# Designing a minibinder for bacterial D-aminoacyl-tRNA deacylase

The target is bacterial D-aminoacyl-tRNA deacylase.

Target sequence: MRALIQRVHRAEVRCESGPVNRIGRGYLVLLGIHGQDGPEEVRALARRIATLRLMPDAKGVMNLGLLEMNGPSAGEHADGPEGQAGEVLLVSQFTLFADARRGRRPYYGNAAPPEMAIPLYEAMAAALRAEGVGVACGVFGDHMDLGIEADGPVTVLLDTDELSRQ

Starting binder: GPPRRGRAVVFLTIRFRPAGSDSPEEIVFRSRILYRLRSLSPEQRERVEREALQSAALVIEQGIATGLEPVSVDIEIRYRELQ

Computed backbone of the complex, before any changes:
Amino acid sequence: MRALIQRVHRAEVRCESGPVNRIGRGYLVLLGIHGQDGPEEVRALARRIATLRLMPDAKGVMNLGLLEMNGPSAGEHADGPEGQAGEVLLVSQFTLFADARRGRRPYYGNAAPPEMAIPLYEAMAAALRAEGVGVACGVFGDHMDLGIEADGPVTVLLDTDELSRQ
Amino acid sequence: GPPRRGRAVVFLTIRFRPAGSDSPEEIVFRSRILYRLRSLSPEQRERVEREALQSAALVIEQGIATGLEPVSVDIEIRYRELQ
Repeated sequence: MRALIQRVHRAEVRCESGPVNRIGRGYLVLLGIHGQDGPEEVRALARRIATLRLMPDAKGVMNLGLLEMNGPSAGEHADGPEGQAGEVLLVSQFTLFADARRGRRPYYGNAAPPEMAIPLYEAMAAALRAEGVGVACGVFGDHMDLGIEADGPVTVLLDTDELSRQ
Repeated sequence: GPPRRGRAVVFLTIRFRPAGSDSPEEIVFRSRILYRLRSLSPEQRERVEREALQSAALVIEQGIATGLEPVSVDIEIRYRELQ
């Protein structure tokens, strides 16, 4: 399971037939789910995303995760209510599964079939929330329009195959 | 000296078609990324360009993995100096 992670001041997603979903400071996460992924990959990746140290501490060093970015260690870099966690905008191409329910077949190739991918995407959102992170989800229909205010830039790719090799 | 801060806006448009499908519809991925820059130095511009190319490559790779075929890729970068 792969996550393309970008640090943001804010981000939003508009799908053709859905509402605009948005976050403040945190991460944009573009989630890739493969046919061999399961609950273990969800747990491992959610924990890694929630603890990933991309946020500045009081010295401006990227030493804080989403749970700590508005805590006392952040100093002047805290931006929001004290102790409030950063947010994730979780976006997945497997949200195209809503169109598959209407008779489309978006799961060609090595991707997980829709009946597997949607539960794992929903489980990822739930696992991130269980870590204490605010999560907004995209609905990925026929079109996707992302608006991003990048913080940095700072971009990281996580892959559960790499995480298991620790 | 006077601050010469800048912005970059990256417009990424990638059009996909389902691989091996007879569907006439394209799936469009659009991304508009605003970067706040300390300056419009060559180093800052190169960093933005590298991020844009990496983002496009990863979106394409993920599209292919989900059974999509890239039809077109359009990357436009606009720089603006702030006064």

Every structure and binding outcome here is a computed prediction, and nothing has been measured.

## Trial 1: V28T

Problem: Is V28T predicted to be better, worse or a tie against the incumbent, the best design so far?

Solution: A tie, so the starting binder stays. On the binder's second strand, threonine keeps valine's backbone pairing with target M144 but loses the contacts with target H143. Both residues are beta-branched and suit a strand, which may be enough here.

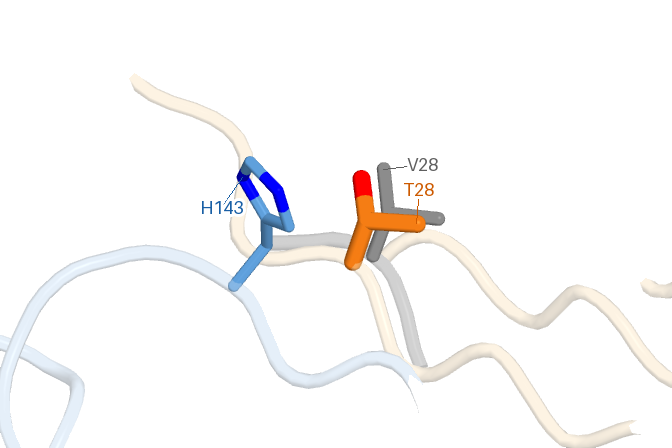
V28T beside target H143, with the old side chain gray, the new one orange and target residues blue. These views use one predicted model apiece and draw its polar contacts as dashes; the discussion ignores those that don't recur across predictions.

## Trial 2: Q62N

Problem: Does Q62N give the target a stronger predicted partner than the incumbent?

Solution: No, an equivalent one, and it is not kept. From the binder's helix, Q62 hydrogen-bonds to the backbone of target L31 and rests against target G32 and Q93. The shorter asparagine loses that bond and only grazes the surface. The pose shifts and binder F29 meets target L30, which may compensate.

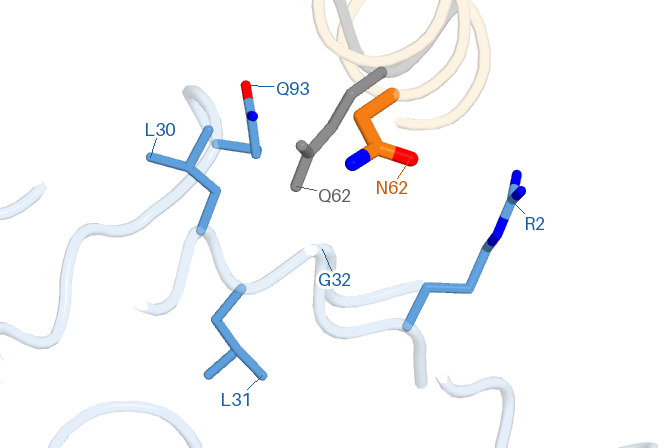
Q62N with target L31, G32 and Q93.

## Trial 3: E51K

Problem: Does E51K weaken predicted binding?

Solution: Yes, so it is dropped. Helix residue E51 lies against target P153 and hydrogen-bonds to target T155. Lysine touches both but makes no such bond. A long, positively charged side chain may suit this spot poorly.

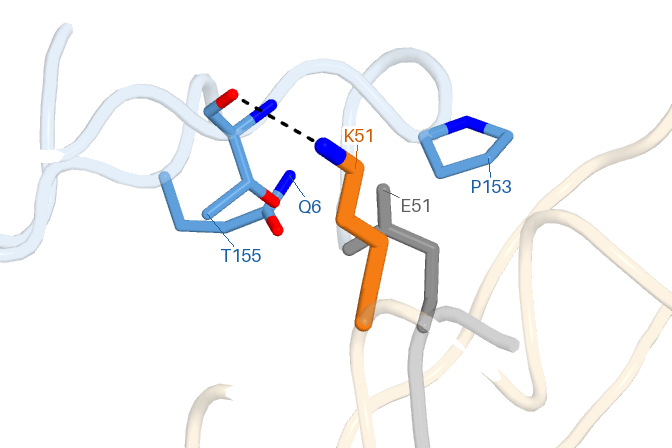
E51K with target P153 and T155.

## Trial 4: R36Y+G67T

Problem: Does R36Y+G67T damage the modelled interface?

Solution: Yes, binding likely suffers, and the pair is dropped. Strand residue R36 has a salt bridge with target E149 that tyrosine cannot make, while loop residue G67 has no consistent contact. The variant's placement is too uncertain to read new contacts or blame either change.

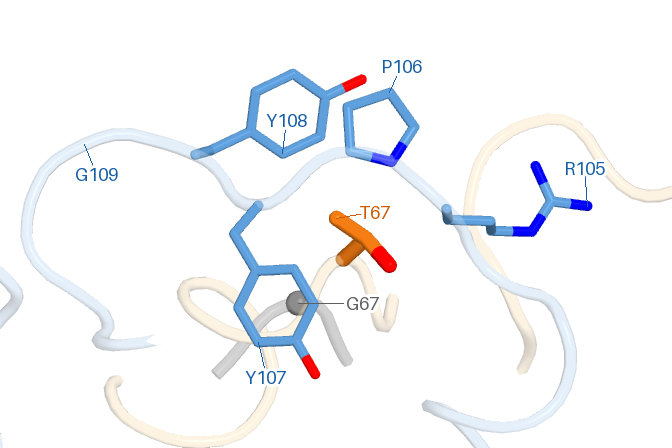
G67T with target residues R105 through G109.

## Trial 5: R30M+E61Y

Problem: Following R30M+E61Y, how does predicted binding compare with the incumbent's?

Solution: It is worse, and neither change stays. On the strand, M30 preserves the backbone bonds to target M144 and L146 and the contact with target D145. On the helix, Y61 gives up glutamate's salt bridge with target R2 and hardly reaches it. That lost charge pair is a plausible cause, though the changes are not separated.

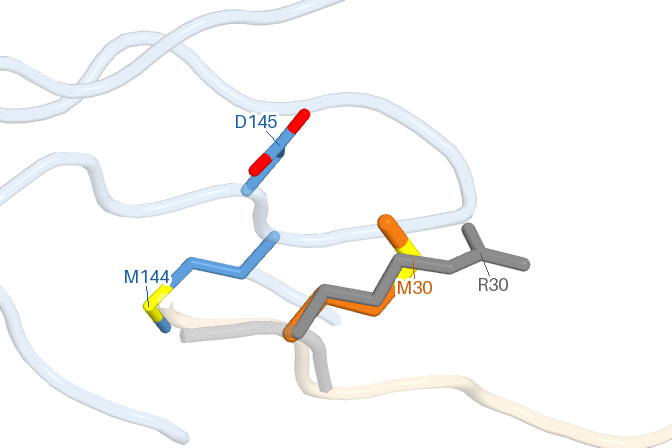
R30M with target M144 and D145.

## Trial 6: R32F

Problem: Which predicted tag fits R32F: better, worse or tie?

Solution: Worse, so it is discarded. Either residue pairs through its backbone with target L146 and I148. Elsewhere, binder F29 trades target M144 for L96, binder F16 reaches target F97, and binder R30's contact with target D145 becomes a salt bridge. These mixed shifts do not explain the decline.

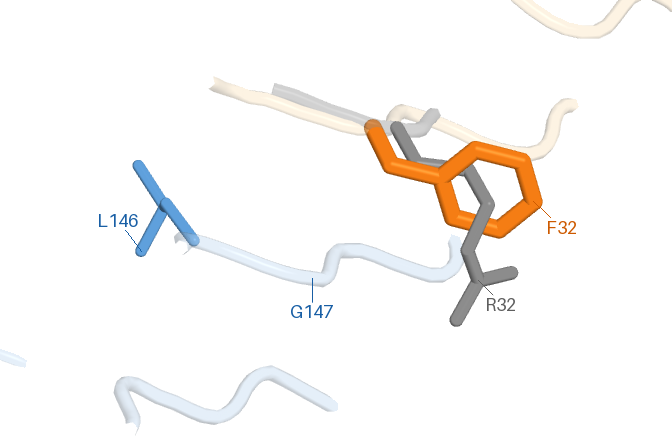
R32F with target L146 and G147.

## Trial 7: I33V+L34E

Problem: Is I33V+L34E expected to make a stronger partner for the target?

Solution: No, an equivalent one, so the incumbent stands. V33 still meets target I148. E34 keeps the backbone bonds to target I148 and A150 but loses leucine's contact with target E149, while binder R30 gains a salt bridge with target D145. The intact strand pairing may explain the tolerance.

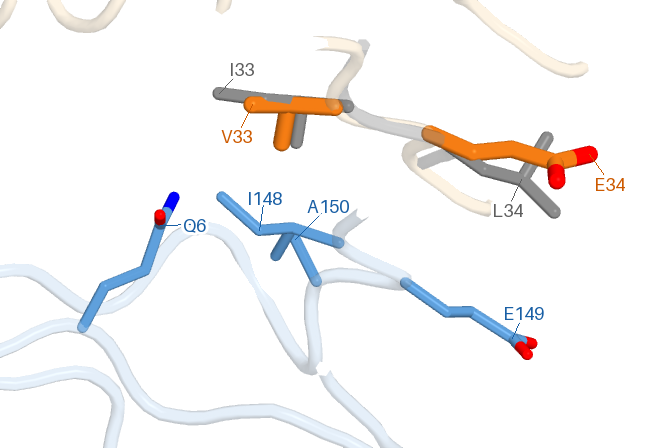
I33V+L34E with target I148, E149 and A150.

## Trial 8: V59P+E61R

Problem: Is the binder predicted to be weaker with V59P+E61R?

Solution: Yes, weaker, and both changes are dropped. Position 59 only brushes target L30 before and after, but proline tends to disrupt a helix. R61 replaces the salt bridge to target R2 with two neighboring positive charges. Either change could be responsible.

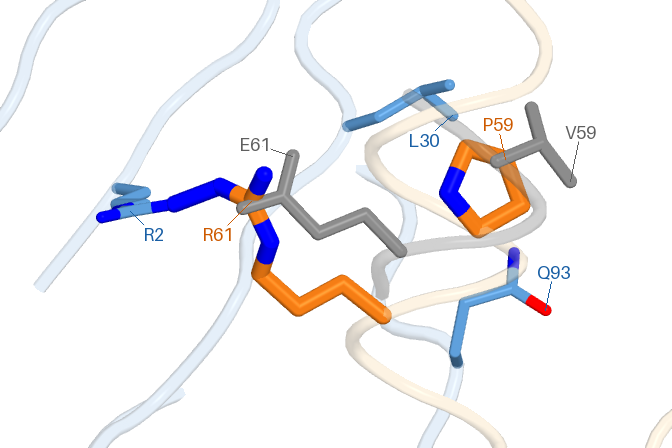
V59P+E61R with target R2, L30 and Q93.

## Trial 9: E25A+I33L

Problem: Does E25A+I33L harm the computed interface?

Solution: Yes, binding likely suffers, so the pair is set aside. Alanine removes a loop charge close to the like-charged target D142, and L33 still contacts target I148. Neither accounts for the loss, although leucine may suit the strand less well than beta-branched isoleucine or valine.

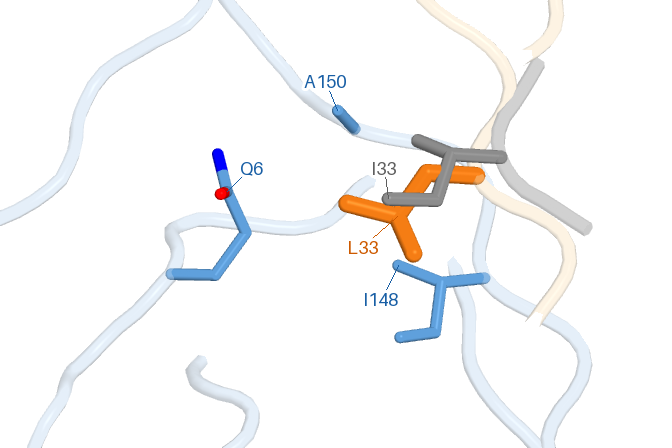
I33L with target Q6, I148 and A150.

## Trial 10: S23D+S55L

Problem: How does S23D+S55L compare with the incumbent in predicted binding?

Solution: It binds better in the model and becomes the incumbent. Loop position 23 has no lasting target contact in either form. On the helix, leucine reaches target L4, which serine does not. Added hydrophobic contact is a reasonable explanation, but neither change is tested alone.

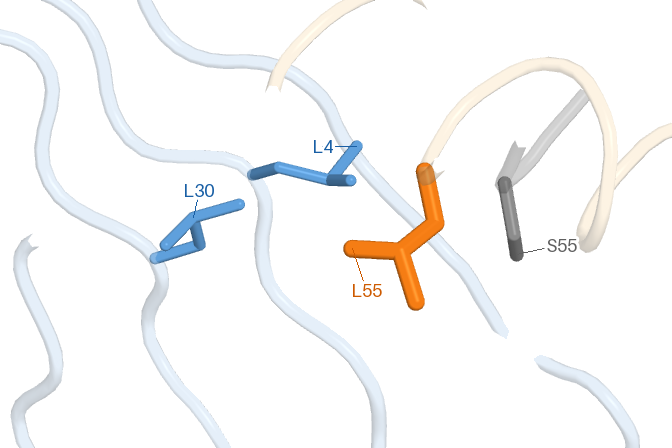
S55L with target L4 and L30.

## Trial 11: R36N+T66W

Problem: Is R36N+T66W predicted to be better, worse or a tie?

Solution: Worse, so it is not kept. N36 reduces the salt bridge with target E149 to a hydrogen bond, while removing a positive charge near target R10. At the helix end, where threonine only skims the target, W66 contacts target F94, F97, P106, A111 and P114, and binder F16 also reaches F97. The lost salt bridge may outweigh these gains, or tryptophan may be too bulky.

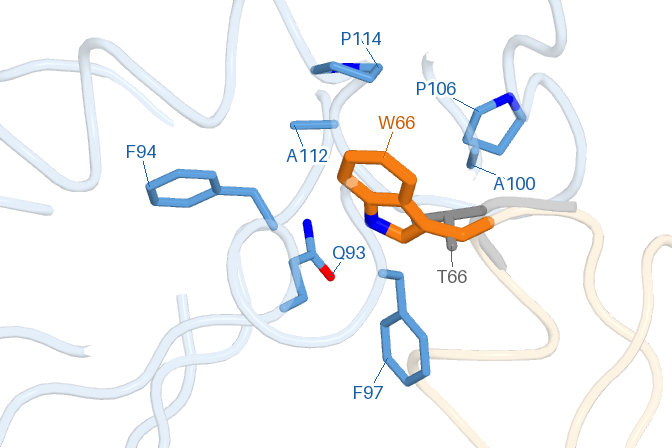
T66W with target F94, F97, P106 and P114.

## Trial 12: R30F

Problem: Does R30F give the target a stronger partner in the model?

Solution: No, a weaker one, and R30 stays. Phenylalanine retains the contact with target D145 and the backbone bond to target L146. However, binder positions 28 and 30 both lose their backbone bonds to target M144, and binder L55 leaves target L4. The ring seems to loosen the strand pairing.

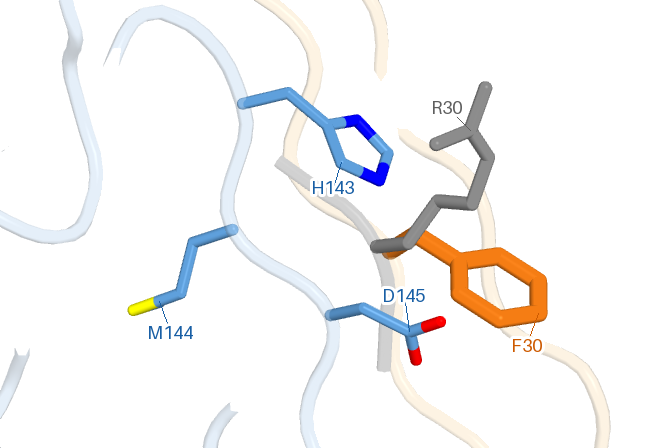
R30F with target H143, M144 and D145.

## Trial 13: R47W

Problem: Does R47W lower the expected binding strength?

Solution: Yes, so it is dropped. Helix residue R47 lies against target P153 and hydrogen-bonds to its backbone, whereas tryptophan only touches it. Binder V28, R30 and E51 also lose contacts, and binder R32 approaches the like-charged target R14. The rigid ring may unsettle the wider fit.

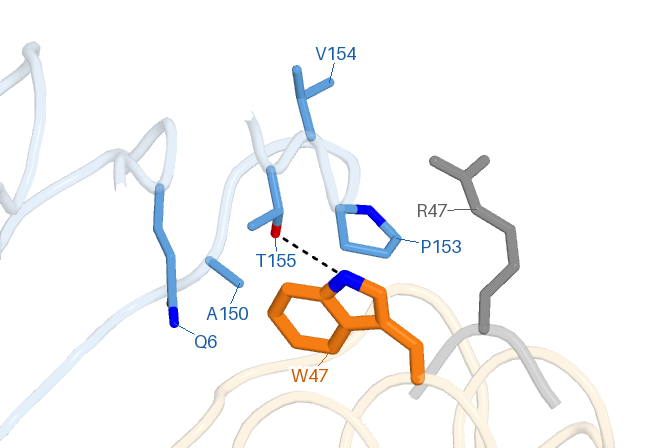
R47W with target P153, V154 and T155.

## Trial 14: S31V

Problem: Does S31V damage the predicted interface?

Solution: No, binding likely holds, but the incumbent stays. Valine adds target I148 to this strand position's contact with target L146, a good hydrophobic match. Binder E51 loses a contact with target T155, possibly offsetting the gain.

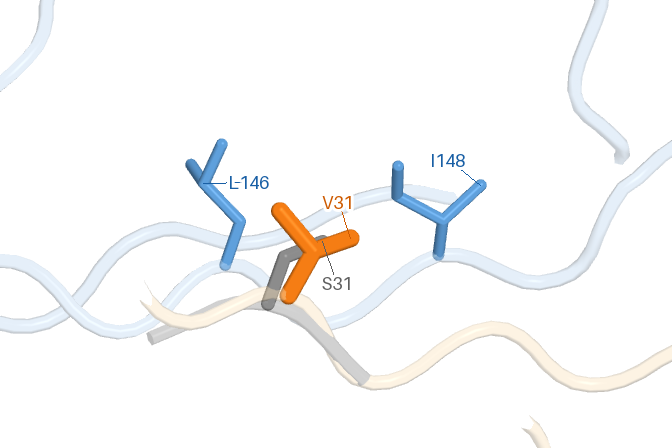
S31V with target L146 and I148.

## Trial 15: I27R

Problem: Following I27R, how does the binder compare with the incumbent?

Solution: It is predicted to bind better, and the change is carried forward. Near the start of the pairing strand, isoleucine scarcely reaches target D142. Arginine forms a salt bridge with it, lies along target L96 and hydrogen-bonds to the L96 backbone. Its length and positive charge likely suit this site.

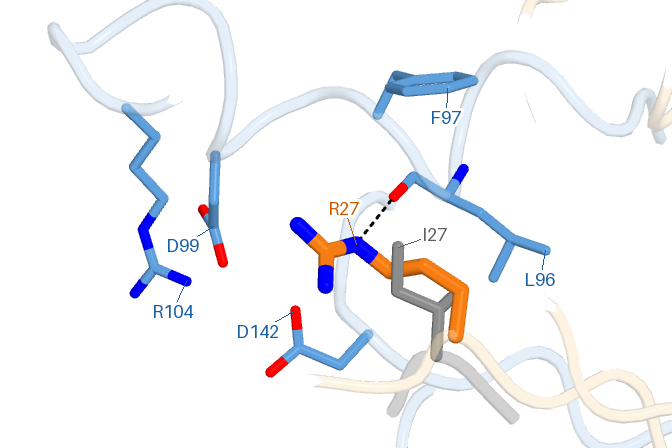
I27R with target L96, F97 and D142.

## Trial 16: L58F+T66N

Problem: Which predicted tag does L58F+T66N earn: better, worse or tie?

Solution: Better, and it becomes the incumbent. On the helix, F58 keeps leucine's contacts with target L4 and L30 and adds target R2 and L157. Position 66 moves from target F94 to F97. Binder R36 gains target H9, while binder L55 loses target L4. The ring may cover this largely hydrophobic patch more fully, though the pair shares the credit.

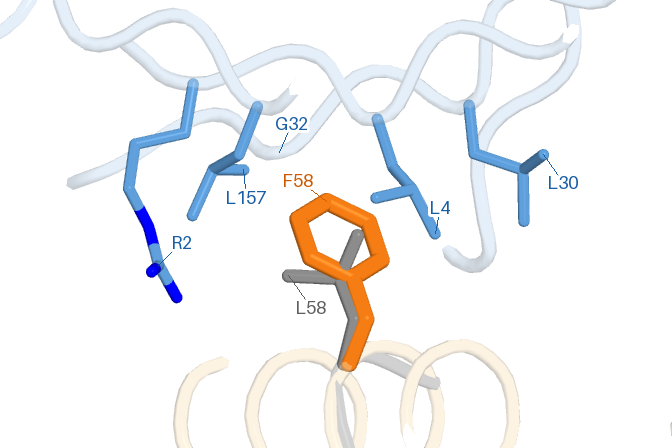
L58F with target R2, L4, L30 and L157.

## Trial 17: E25M+N66I

Problem: Does E25M+N66I make a stronger predicted partner than the incumbent?

Solution: No, an equivalent one, so it is not adopted. M25 touches target D142 without repulsion but forfeits the salt bridge that E25 now makes with target R102. I66 adds target Q93 and F94 to the F97 contact, and binder E51 gains contacts with target V154 and T155. The gains and the loss may cancel.

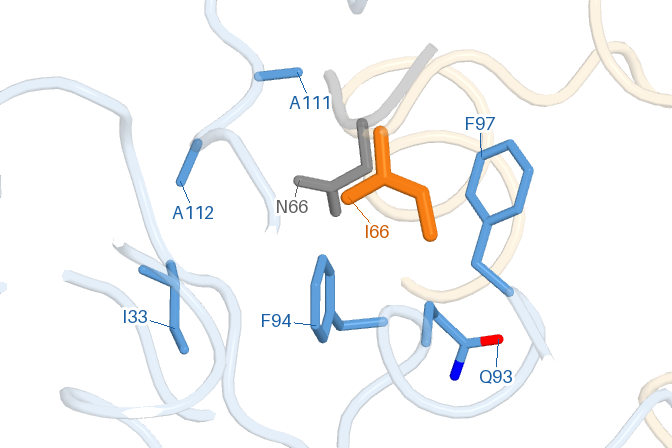
N66I with target Q93, F94 and F97.

## Trial 18: R32F+E51A

Problem: Is R32F+E51A predicted to weaken the binder?

Solution: No, it is equivalent, and the incumbent stays. F32 keeps the backbone bonds to target L146 and I148. A51 still touches target P153 but loses the hydrogen bond to target T155, and binder R27 and R36 lose contacts with target L96 and H9, respectively. The T155 bond thus seems dispensable here. The contacts do not explain why R32F is tolerated now but not in trial 6.

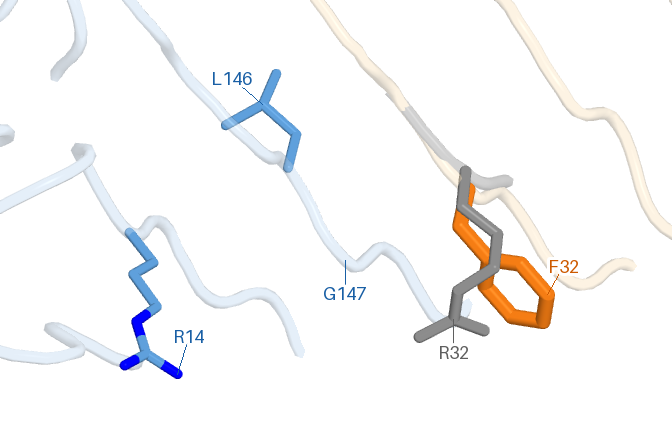
R32F with target R14, L146 and G147.

## The best design and what the target wants

The best design comes from trial 16. It carries S23D+I27R+S55L+L58F+T66N and is predicted to bind far better than the starting binder, with a confidently modelled interface.

Final binder: GPPRRGRAVVFLTIRFRPAGSDDPEERVFRSRILYRLRSLSPEQRERVEREALQLAAFVIEQGIANGLEPVSVDIEIRYRELQ

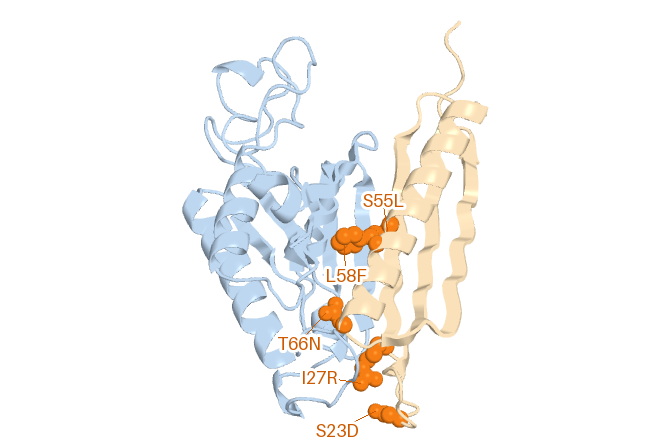
The final complex, with the target pale blue, the binder pale orange and side chains that differ from the start as orange spheres.

The predictions favor a binder strand whose positions 28, 30, 32 and 34 pair through the backbone with the target stretch from D142 to A150. Between them, F29 and a beta-branched residue at 33 meet target M144, L146 and I148. Arginine at binder position 27, reaching target L96 and D142, is the only improvement traced to a single change.

On the binder's helix, the predictions favor R47 for bonding to the backbone of target P153, and hydrophobic side chains facing target L4 and L30. Both F58 and L55 arrive in paired changes, and only F58 still contacts that patch at the end. Position 66 accepts asparagine or isoleucine beside target F97.

The models also favor keeping binder R36 opposite target E149 and binder E61 opposite target R2, although both are only replaced alongside other changes. They disfavor phenylalanine at binder position 30, tryptophan at 47 and lysine at 51, and suggest caution with proline in the helix or tryptophan at 66. Extra contacts alone do not ensure better predicted binding.